Reshaping a nanobody against Multiubiquitin

An arginine on a loop of the target, Multiubiquitin, is the most distinctive residue at this site: the starting nanobody surrounds it with both acidic and hydrophobic side chains. All structures and outcomes here are computed rather than measured, with each effect drawn from a comparison of predicted interfaces.

Target sequence, which may be a single domain: MSDIGIAEQDRQVRHRYKIIVNTRERTVEDRTLSFAQVVALAFPGAQGGDVVFTVTYHRAVGPQRDGNLSEGGTVTVKNGTIFDVTRTRRS

Starting nanobody: QLQLVESGGGLVQAGGSLRLSCTASGSADWMGWFRQGPGKEREFVAVIDLSDGETYYVDSVKGRFTISRDNAKNTLYLQMNSLKSEDTAVYYCAAFLDSADPAESYWGKGTRVTVSS

Co-folded model of the target and the binder:
């Protein structure tokens, strides 16, 4: 059997990852999550306005397993990656 | 497929201790404990990476709860000390598998912990 017999992975089955956001289990299909994606998981429907979000992560993939996720940054996740998202009003 | 069976729940006075056990029927990449209190959503408590033993805890249990495992018995433990009334919940064991398939987690039926004052 050649490698061609596995061409069905062309659908590129997205792995599902069980992560934890503000103590709640979430399922994601993207392995790499942006700041905005993580904030949306923590506070669905809360977009823009007078708020500042702070995101920290733990058990991520990469050389830095724990840290802060800045706007414009990304985190590569695995099963059990943990995000803590804090929302603060500016005024 | 993967079966998880919790035990060790019960009634305990505030300040007391309990040890929960979870026996798994097979291998997993991650295991952890979640809990659901009365009228609340299920929440994360603790997780352990079965490859390197790394652990992480929700802040409310840090210093009081310890997650561990017994490789020989394929059993996950949660040692709960200095119990408080807010720890009253059904505690669920969970296991997570890395796979190419969308179904990547398994859950036990839960074991009830009641903390009385």

Numbering runs sequentially along each chain, with no antibody scheme. The arginine is target R59, met by binder W30, V47, D49 and E54. The nanobody's framework lies against target I20, T23 and I82, while CDR3 reaches target R16, K18 and N79. Each candidate is made from the best design so far, called the parent, and compared with it.

1. E54→S + S105→T. Binder E54, in CDR2, forms salt bridges with target R59 and R65 and a backbone hydrogen bond to R59, but sits near the target's negative D66. Binder S105, in CDR3, grazes target K18 and E25. With both mutations in place, the binder is predicted to outbind the parent by a wide margin. S54 has no stable contact, and T105 hydrogen-bonds to target E25, which loses its contacts with binder R42 and W107. Relief of charge repulsion or the new hydrogen bond could be responsible, but the effects cannot be separated. Both mutations carry forward.

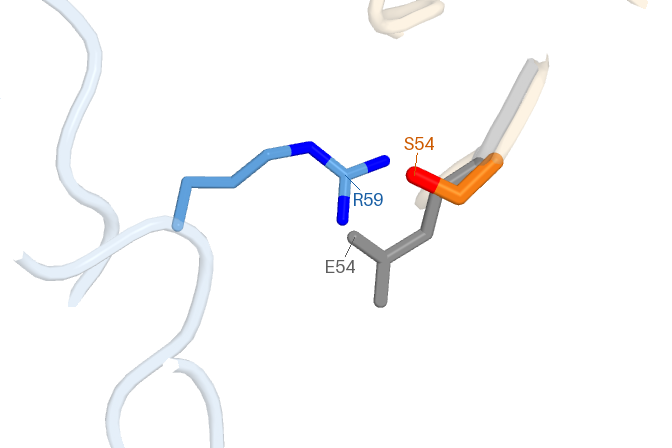
E54→S near target R59, with the old binder laid onto the new pose, the old side chain gray, the new one orange and the target residue blue. Throughout, dashed lines are the polar contacts of just the one model drawn; the text counts only contacts that most of the models share.

2. Y56→F. Just past CDR2, binder Y56 rests on target H58 and I82 and hydrogen-bonds to target D84. On evaluation, this candidate is predicted to bind more weakly than the parent. The ring keeps its packing, so the likely cost is the missing hydroxyl and its bond to D84. Y56 stays.

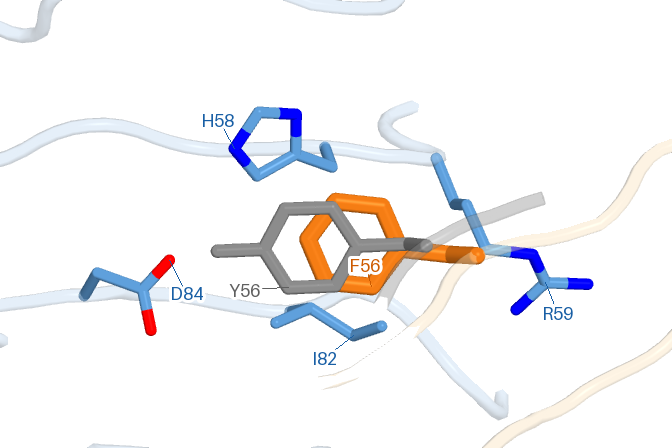
Y56→F with target H58, R59, I82 and D84.

3. A100→G. Binder A100, in CDR3, only brushes target N79. Carrying A100→G, the modelled complex appears less stable than the parent's. Glycine makes no lasting contact, although binder T105 now leans on target E25. The contacts explain little here; extra loop flexibility is one possibility.

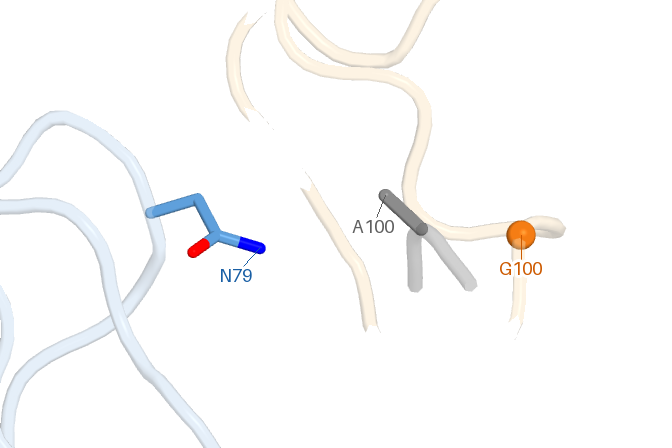
A100→G beside target N79.

4. D98→A. Binder D98, also in CDR3, forms a salt bridge with target K78. The short version for D98→A: much worse predicted binding. Alanine just skims target N79 and cannot pair with the lysine, which suggests that the charge pair is an important anchor on this target loop.

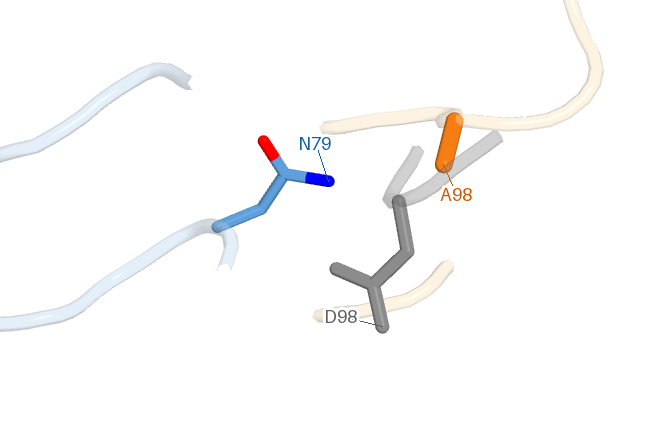
D98→A near target N79, with the old binder laid onto the new pose.

5. A103→G. Binder A103, further along CDR3, makes only glancing contact with target R16, K18 and N79. In this binder, A103→G boosts predicted binding. G103 forms a backbone-to-backbone hydrogen bond with target R16. The backbones of binder D98 and A100 also gain bonds to target N79, and binder D101 settles against target H15. Removing the methyl probably lets the loop approach more closely or adopt a shape that suits glycine. This candidate becomes the parent.

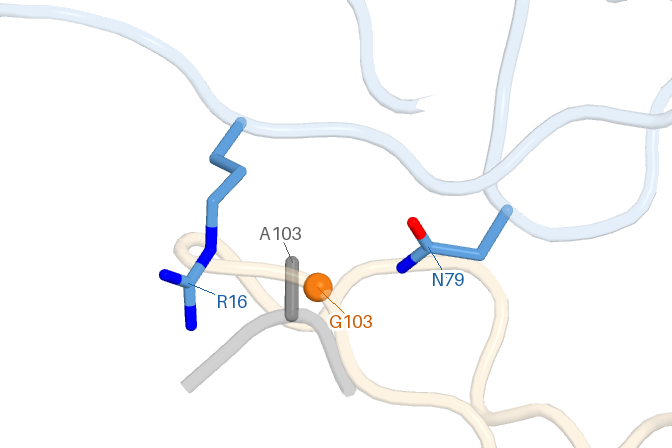
A103→G with target R16 and N79.

6. G103→D. Binder G103 pairs its backbone with that of target R16. The binder with G103→D is predicted to underperform the parent. Aspartate forms a salt bridge with R16 instead, and binder R42 and E43 gain bridges to target E25 and R24, respectively. However, binder D98 loses its backbone bond to target N79, and binder D101 lets go of target H15. The added charge pairs apparently do not make up for a less well seated CDR3.

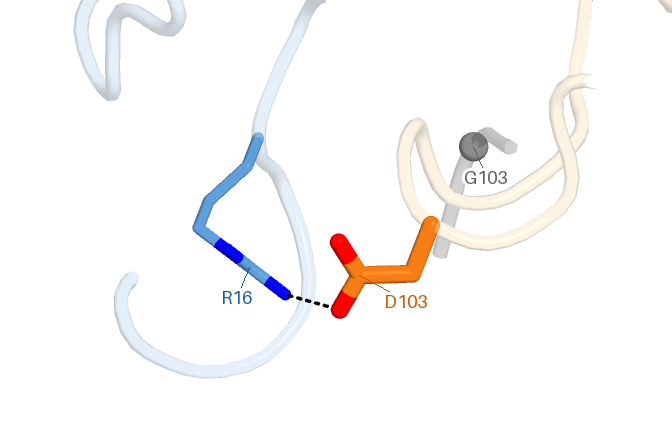
G103→D beside target R16, with the old binder laid onto the new pose.

7. L97→R + D101→G. In CDR3, binder L97 bonds through its backbone to target N79. Binder D101 lies against target H15 and hydrogen-bonds to it and to the backbone of target R16. With this pair in place, the binder is expected to fall far short of the parent. R97 hardly reaches N79, G101 holds H15 only by a backbone bond, and binder D98 and A100 lose their backbone bonds to N79. The loop's hydrogen-bond network seems to unravel, though this candidate alone cannot say which mutation is responsible.

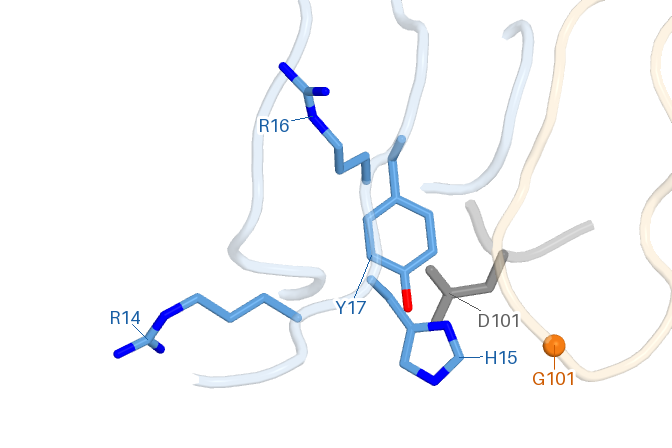
D101→G with target R14, H15, R16 and Y17.

8. F96→Y + G103→M. Binder F96, early in CDR3, sits against target N79 and G80, while binder G103 holds the backbone of target R16. Evaluated together, these mutations give far weaker predicted binding than the parent's. Y96 keeps only N79, and M103 rests on R16 without the backbone bond. Binder L97, D98 and A100 all lose backbone bonds to target N79. Added bulk at either position, or both, may displace the loop.

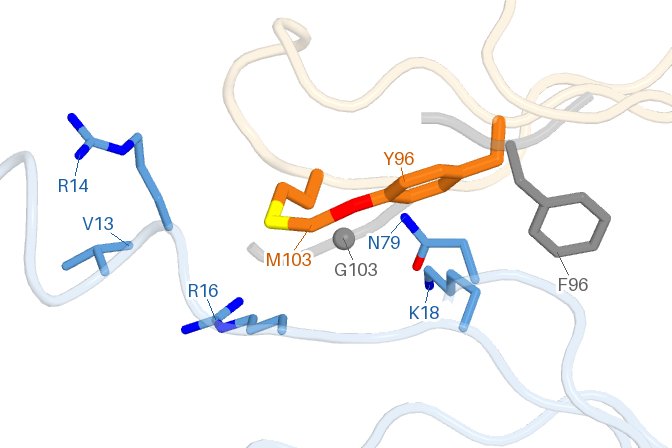
F96→Y + G103→M with target V13, R14, R16, K18 and N79, the old binder laid onto the new pose.

9. W30→L. Binder W30, in CDR1, lies against target R59. Carrying W30→L, the complex is computed to be more stable than the parent's. Leucine keeps R59 and adds target G80, while binder Y56 and V58 come to rest on target R59 and T23, respectively. In exchange, binder F44 leaves target I82, and Y56 gives up hydrogen bonds to target H58 and D84, so the D84 bond is dispensable in this setting. The smaller side chain plausibly allows a snugger fit around the arginine. L30 joins the parent.

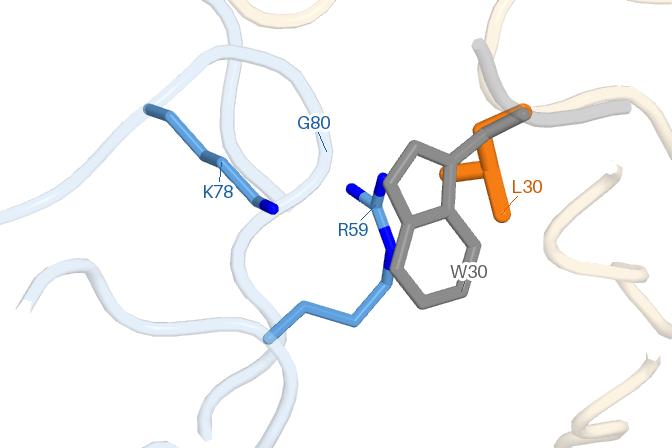
W30→L with target R59, K78 and G80.

10. G103→N. In the new parent, binder G103 still bonds to the backbone of target R16. The short version for G103→N: binding is expected to be much worse. Asparagine only grazes target R16 and K18. Binder D98 loses its backbone bonds with target N79, and binder Y56 leaves target R59 while regaining target D84. Even a modest polar side chain seems to unsettle the loop.

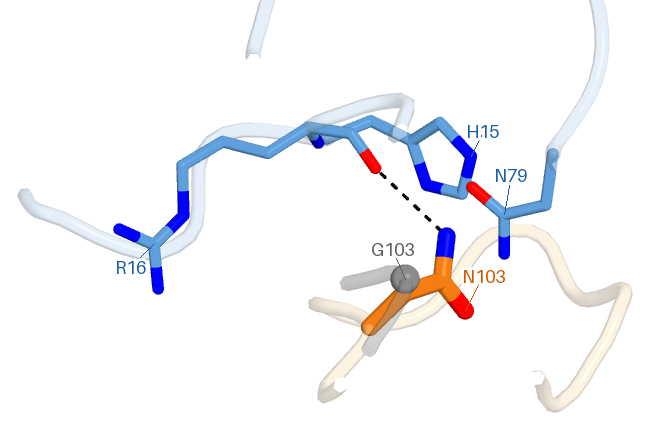
G103→N with target H15, R16 and N79.

11. G103→I. A branched hydrophobic residue replaces the binder glycine that bonds to target R16. In this binder, G103→I reduces predicted binding. Isoleucine lies along target R16 and K18, but the backbone bond is gone, as are the contacts of binder L30, Y56 and V58 with target G80, R59 and T23, respectively. Side-chain packing looks like a poor trade for close backbone approach.

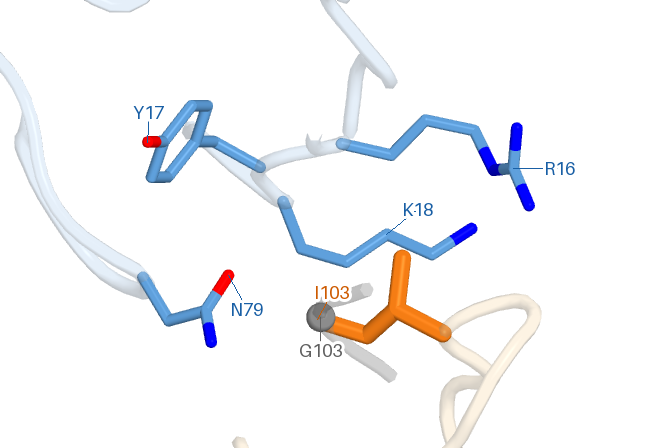
G103→I with target R16, Y17, K18 and N79.

12. G103→H. This puts a polar ring on the binder where glycine meets the backbone of target R16. The binder with G103→H underperforms the parent in the prediction. Histidine leans on R16 without that hydrogen bond, binder D98 loses its backbone links to target N79, and binder Y56 comes off target R59. Acidic, polar and hydrophobic replacements all lose the R16 backbone bond, which suggests that having a side chain at all is the problem.

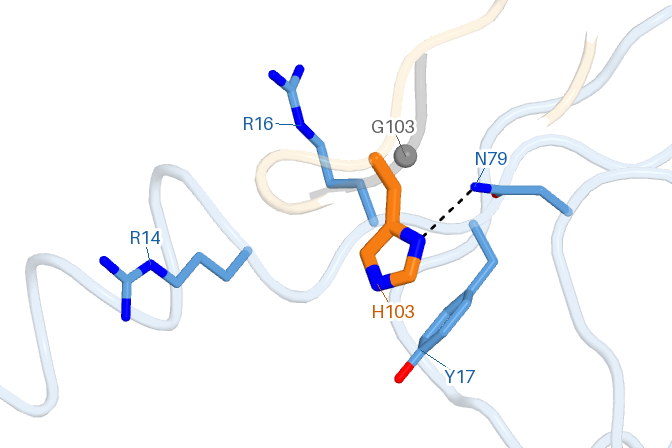
G103→H with target R14, R16, Y17 and N79.

13. A100→G + P102→V. In CDR3, the backbone of binder A100 bonds to target N79, and binder P102 rests on target R16. With both in place, the binder is predicted to trail the parent. G100 has no persistent contact, V102 only brushes target R14 and R16, and binder F96 leaves N79, although binder D101 gains a backbone pairing with R16. Both mutations give the backbone more freedom, so a looser loop is a reasonable guess.

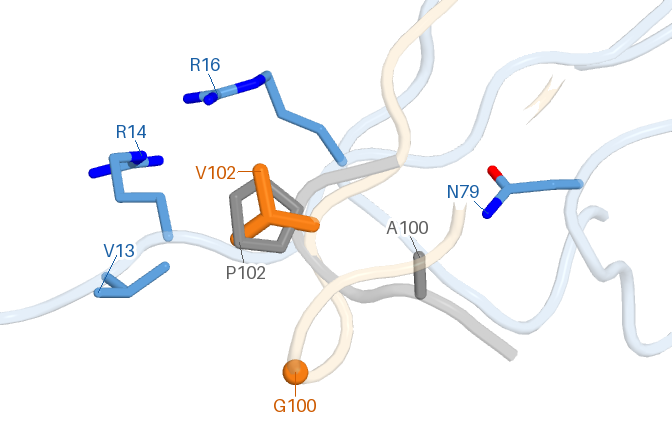
A100→G + P102→V with target V13, R14, R16 and N79.

14. P102→V. Here only the binder proline resting on target R16 changes. Evaluated alone, P102→V gives weaker computed binding than the parent's. Valine again makes faint contact with target R14 and R16. Binder D98 gains packing against target N79 but loses its salt bridge to target R59 and its packing against target K78. The proline ring probably both supplies a contact surface and holds the loop in shape.

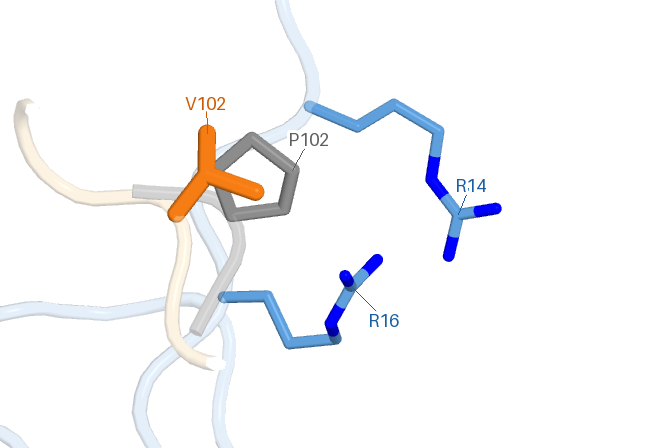
P102→V beside target R14 and R16.

15. D98→W. Binder D98 now forms salt bridges with target R59 and K78, lies against K78, and bonds through its backbone to target N79. Carrying D98→W, the modelled complex appears far less stable than the parent's. Tryptophan spreads over target K18, N79 and G80 with none of those polar links, and binder L97 loses its bond to N79. Since small alanine and large tryptophan both fare badly, negative charge is probably what this basic patch favors.

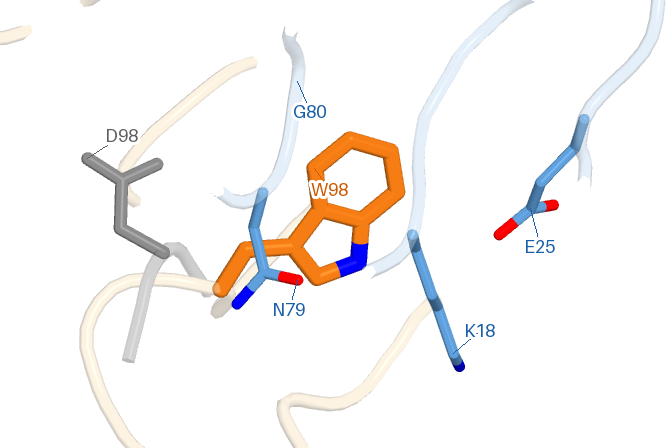
D98→W with target K18, E25, N79 and G80, the old binder laid onto the new pose.

16. L97→R. Binder L97 contacts target N79 through a backbone hydrogen bond. The short version for L97→R: likely no change in predicted binding. Arginine keeps that bond, consistent with a side chain that plays little part in the interface, and the parent retains L97. This points to D101→G, or the combination, as the trouble in candidate 7, although that parent still had W30.

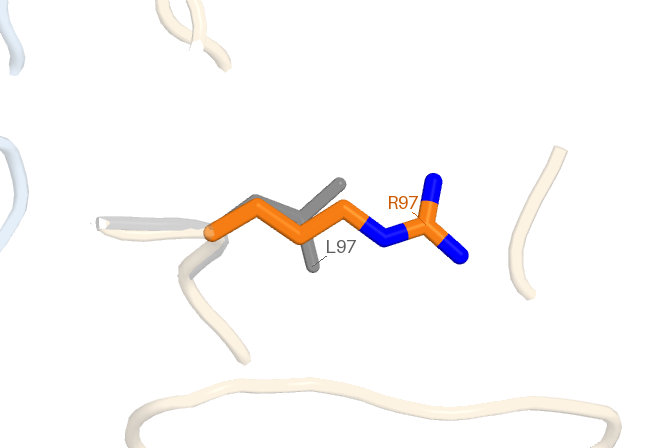
L97→R, with no target residue close enough to be drawn.

17. D49→Y. Binder D49, in CDR2, forms a salt bridge with target R59. In this binder, D49→Y sharply reduces predicted binding. Tyrosine lies against the arginine, while binder L30 and Y56 lose their hold on it and binder V58 leaves target T23. The ring likely costs the charge pair and crowds out its neighbors as well.

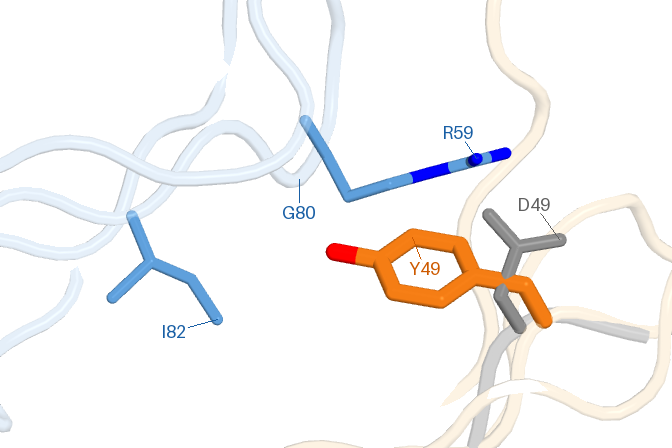
D49→Y with target R59, G80 and I82.

18. L30→I + P102→V. Binder L30 touches target R59 and G80, and binder P102 touches target R16. The binder with this pair is predicted to underperform the parent by a large margin. I30 keeps R59 but not G80, and V102 still rests on R16. Binder Y56 and D98 both lose contact with R59, though Y56 regains hydrogen bonds to target H58 and D84. Because P102→V alone costs less in the same parent, isoleucine's branching near the backbone probably adds a penalty, at least in this combination.

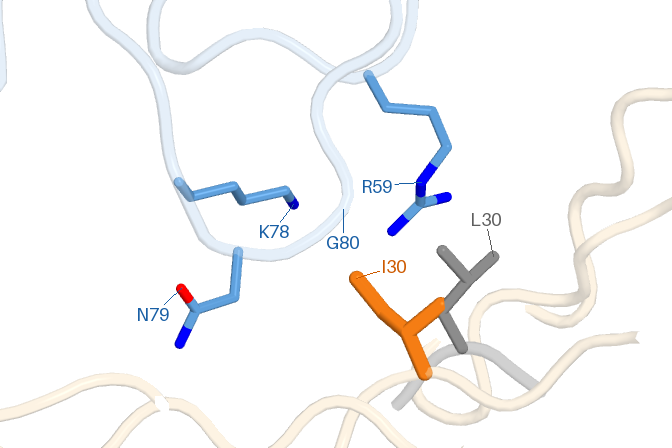
L30→I with target R59, K78, N79 and G80.

The best design overall is candidate 9, which carries W30→L + E54→S + A103→G + S105→T. It is predicted to bind far better than the starting nanobody, and its interface is modelled with confidence.

Final sequence: QLQLVESGGGLVQAGGSLRLSCTASGSADLMGWFRQGPGKEREFVAVIDLSDGSTYYVDSVKGRFTISRDNAKNTLYLQMNSLKSEDTAVYYCAAFLDSADPGETYWGKGTRVTVSS

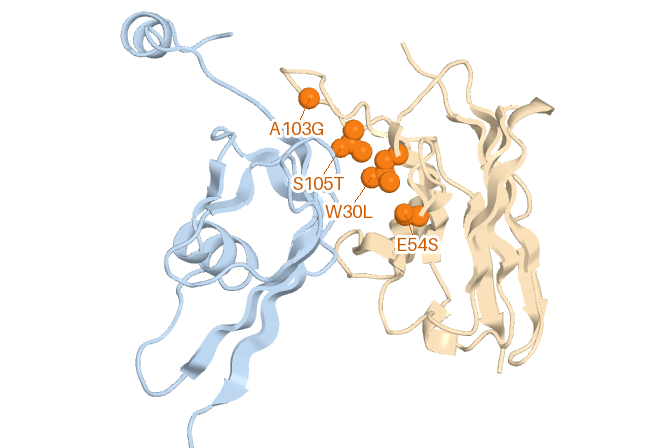
The final complex, with the target pale blue, the binder pale orange and the side chains that differ from the start shown as orange spheres.

So what does this target want? Around target R59 and K78, the predictions favor aspartates at binder positions 49 and 98, with leucine at 30 and tyrosine at 56 packed against the arginine. Not every salt bridge is needed: serine at binder 54, replacing an acid near target D66, is favored when paired with a threonine at binder 105 that reaches target E25.

They also favor a CDR3 whose backbone lies close to target R16 and N79. That means glycine at binder 103, proline at 102, alanine at 100 and probably aspartate at 101, while 97 accepts leucine or arginine. Binder F96 covers target K18, N79 and G80. In the framework, binder F34, F44 and V58 cover target I20 and T23, and binder E41 pairs with target R24, though these framework positions are untested.

The changes to avoid, going by the predictions, are adding a side chain at binder 103, loosening the loop at 100 or 102, removing the hydroxyl at 56, and trading the acid at 49 or 98 for an uncharged residue, even one that makes new contacts.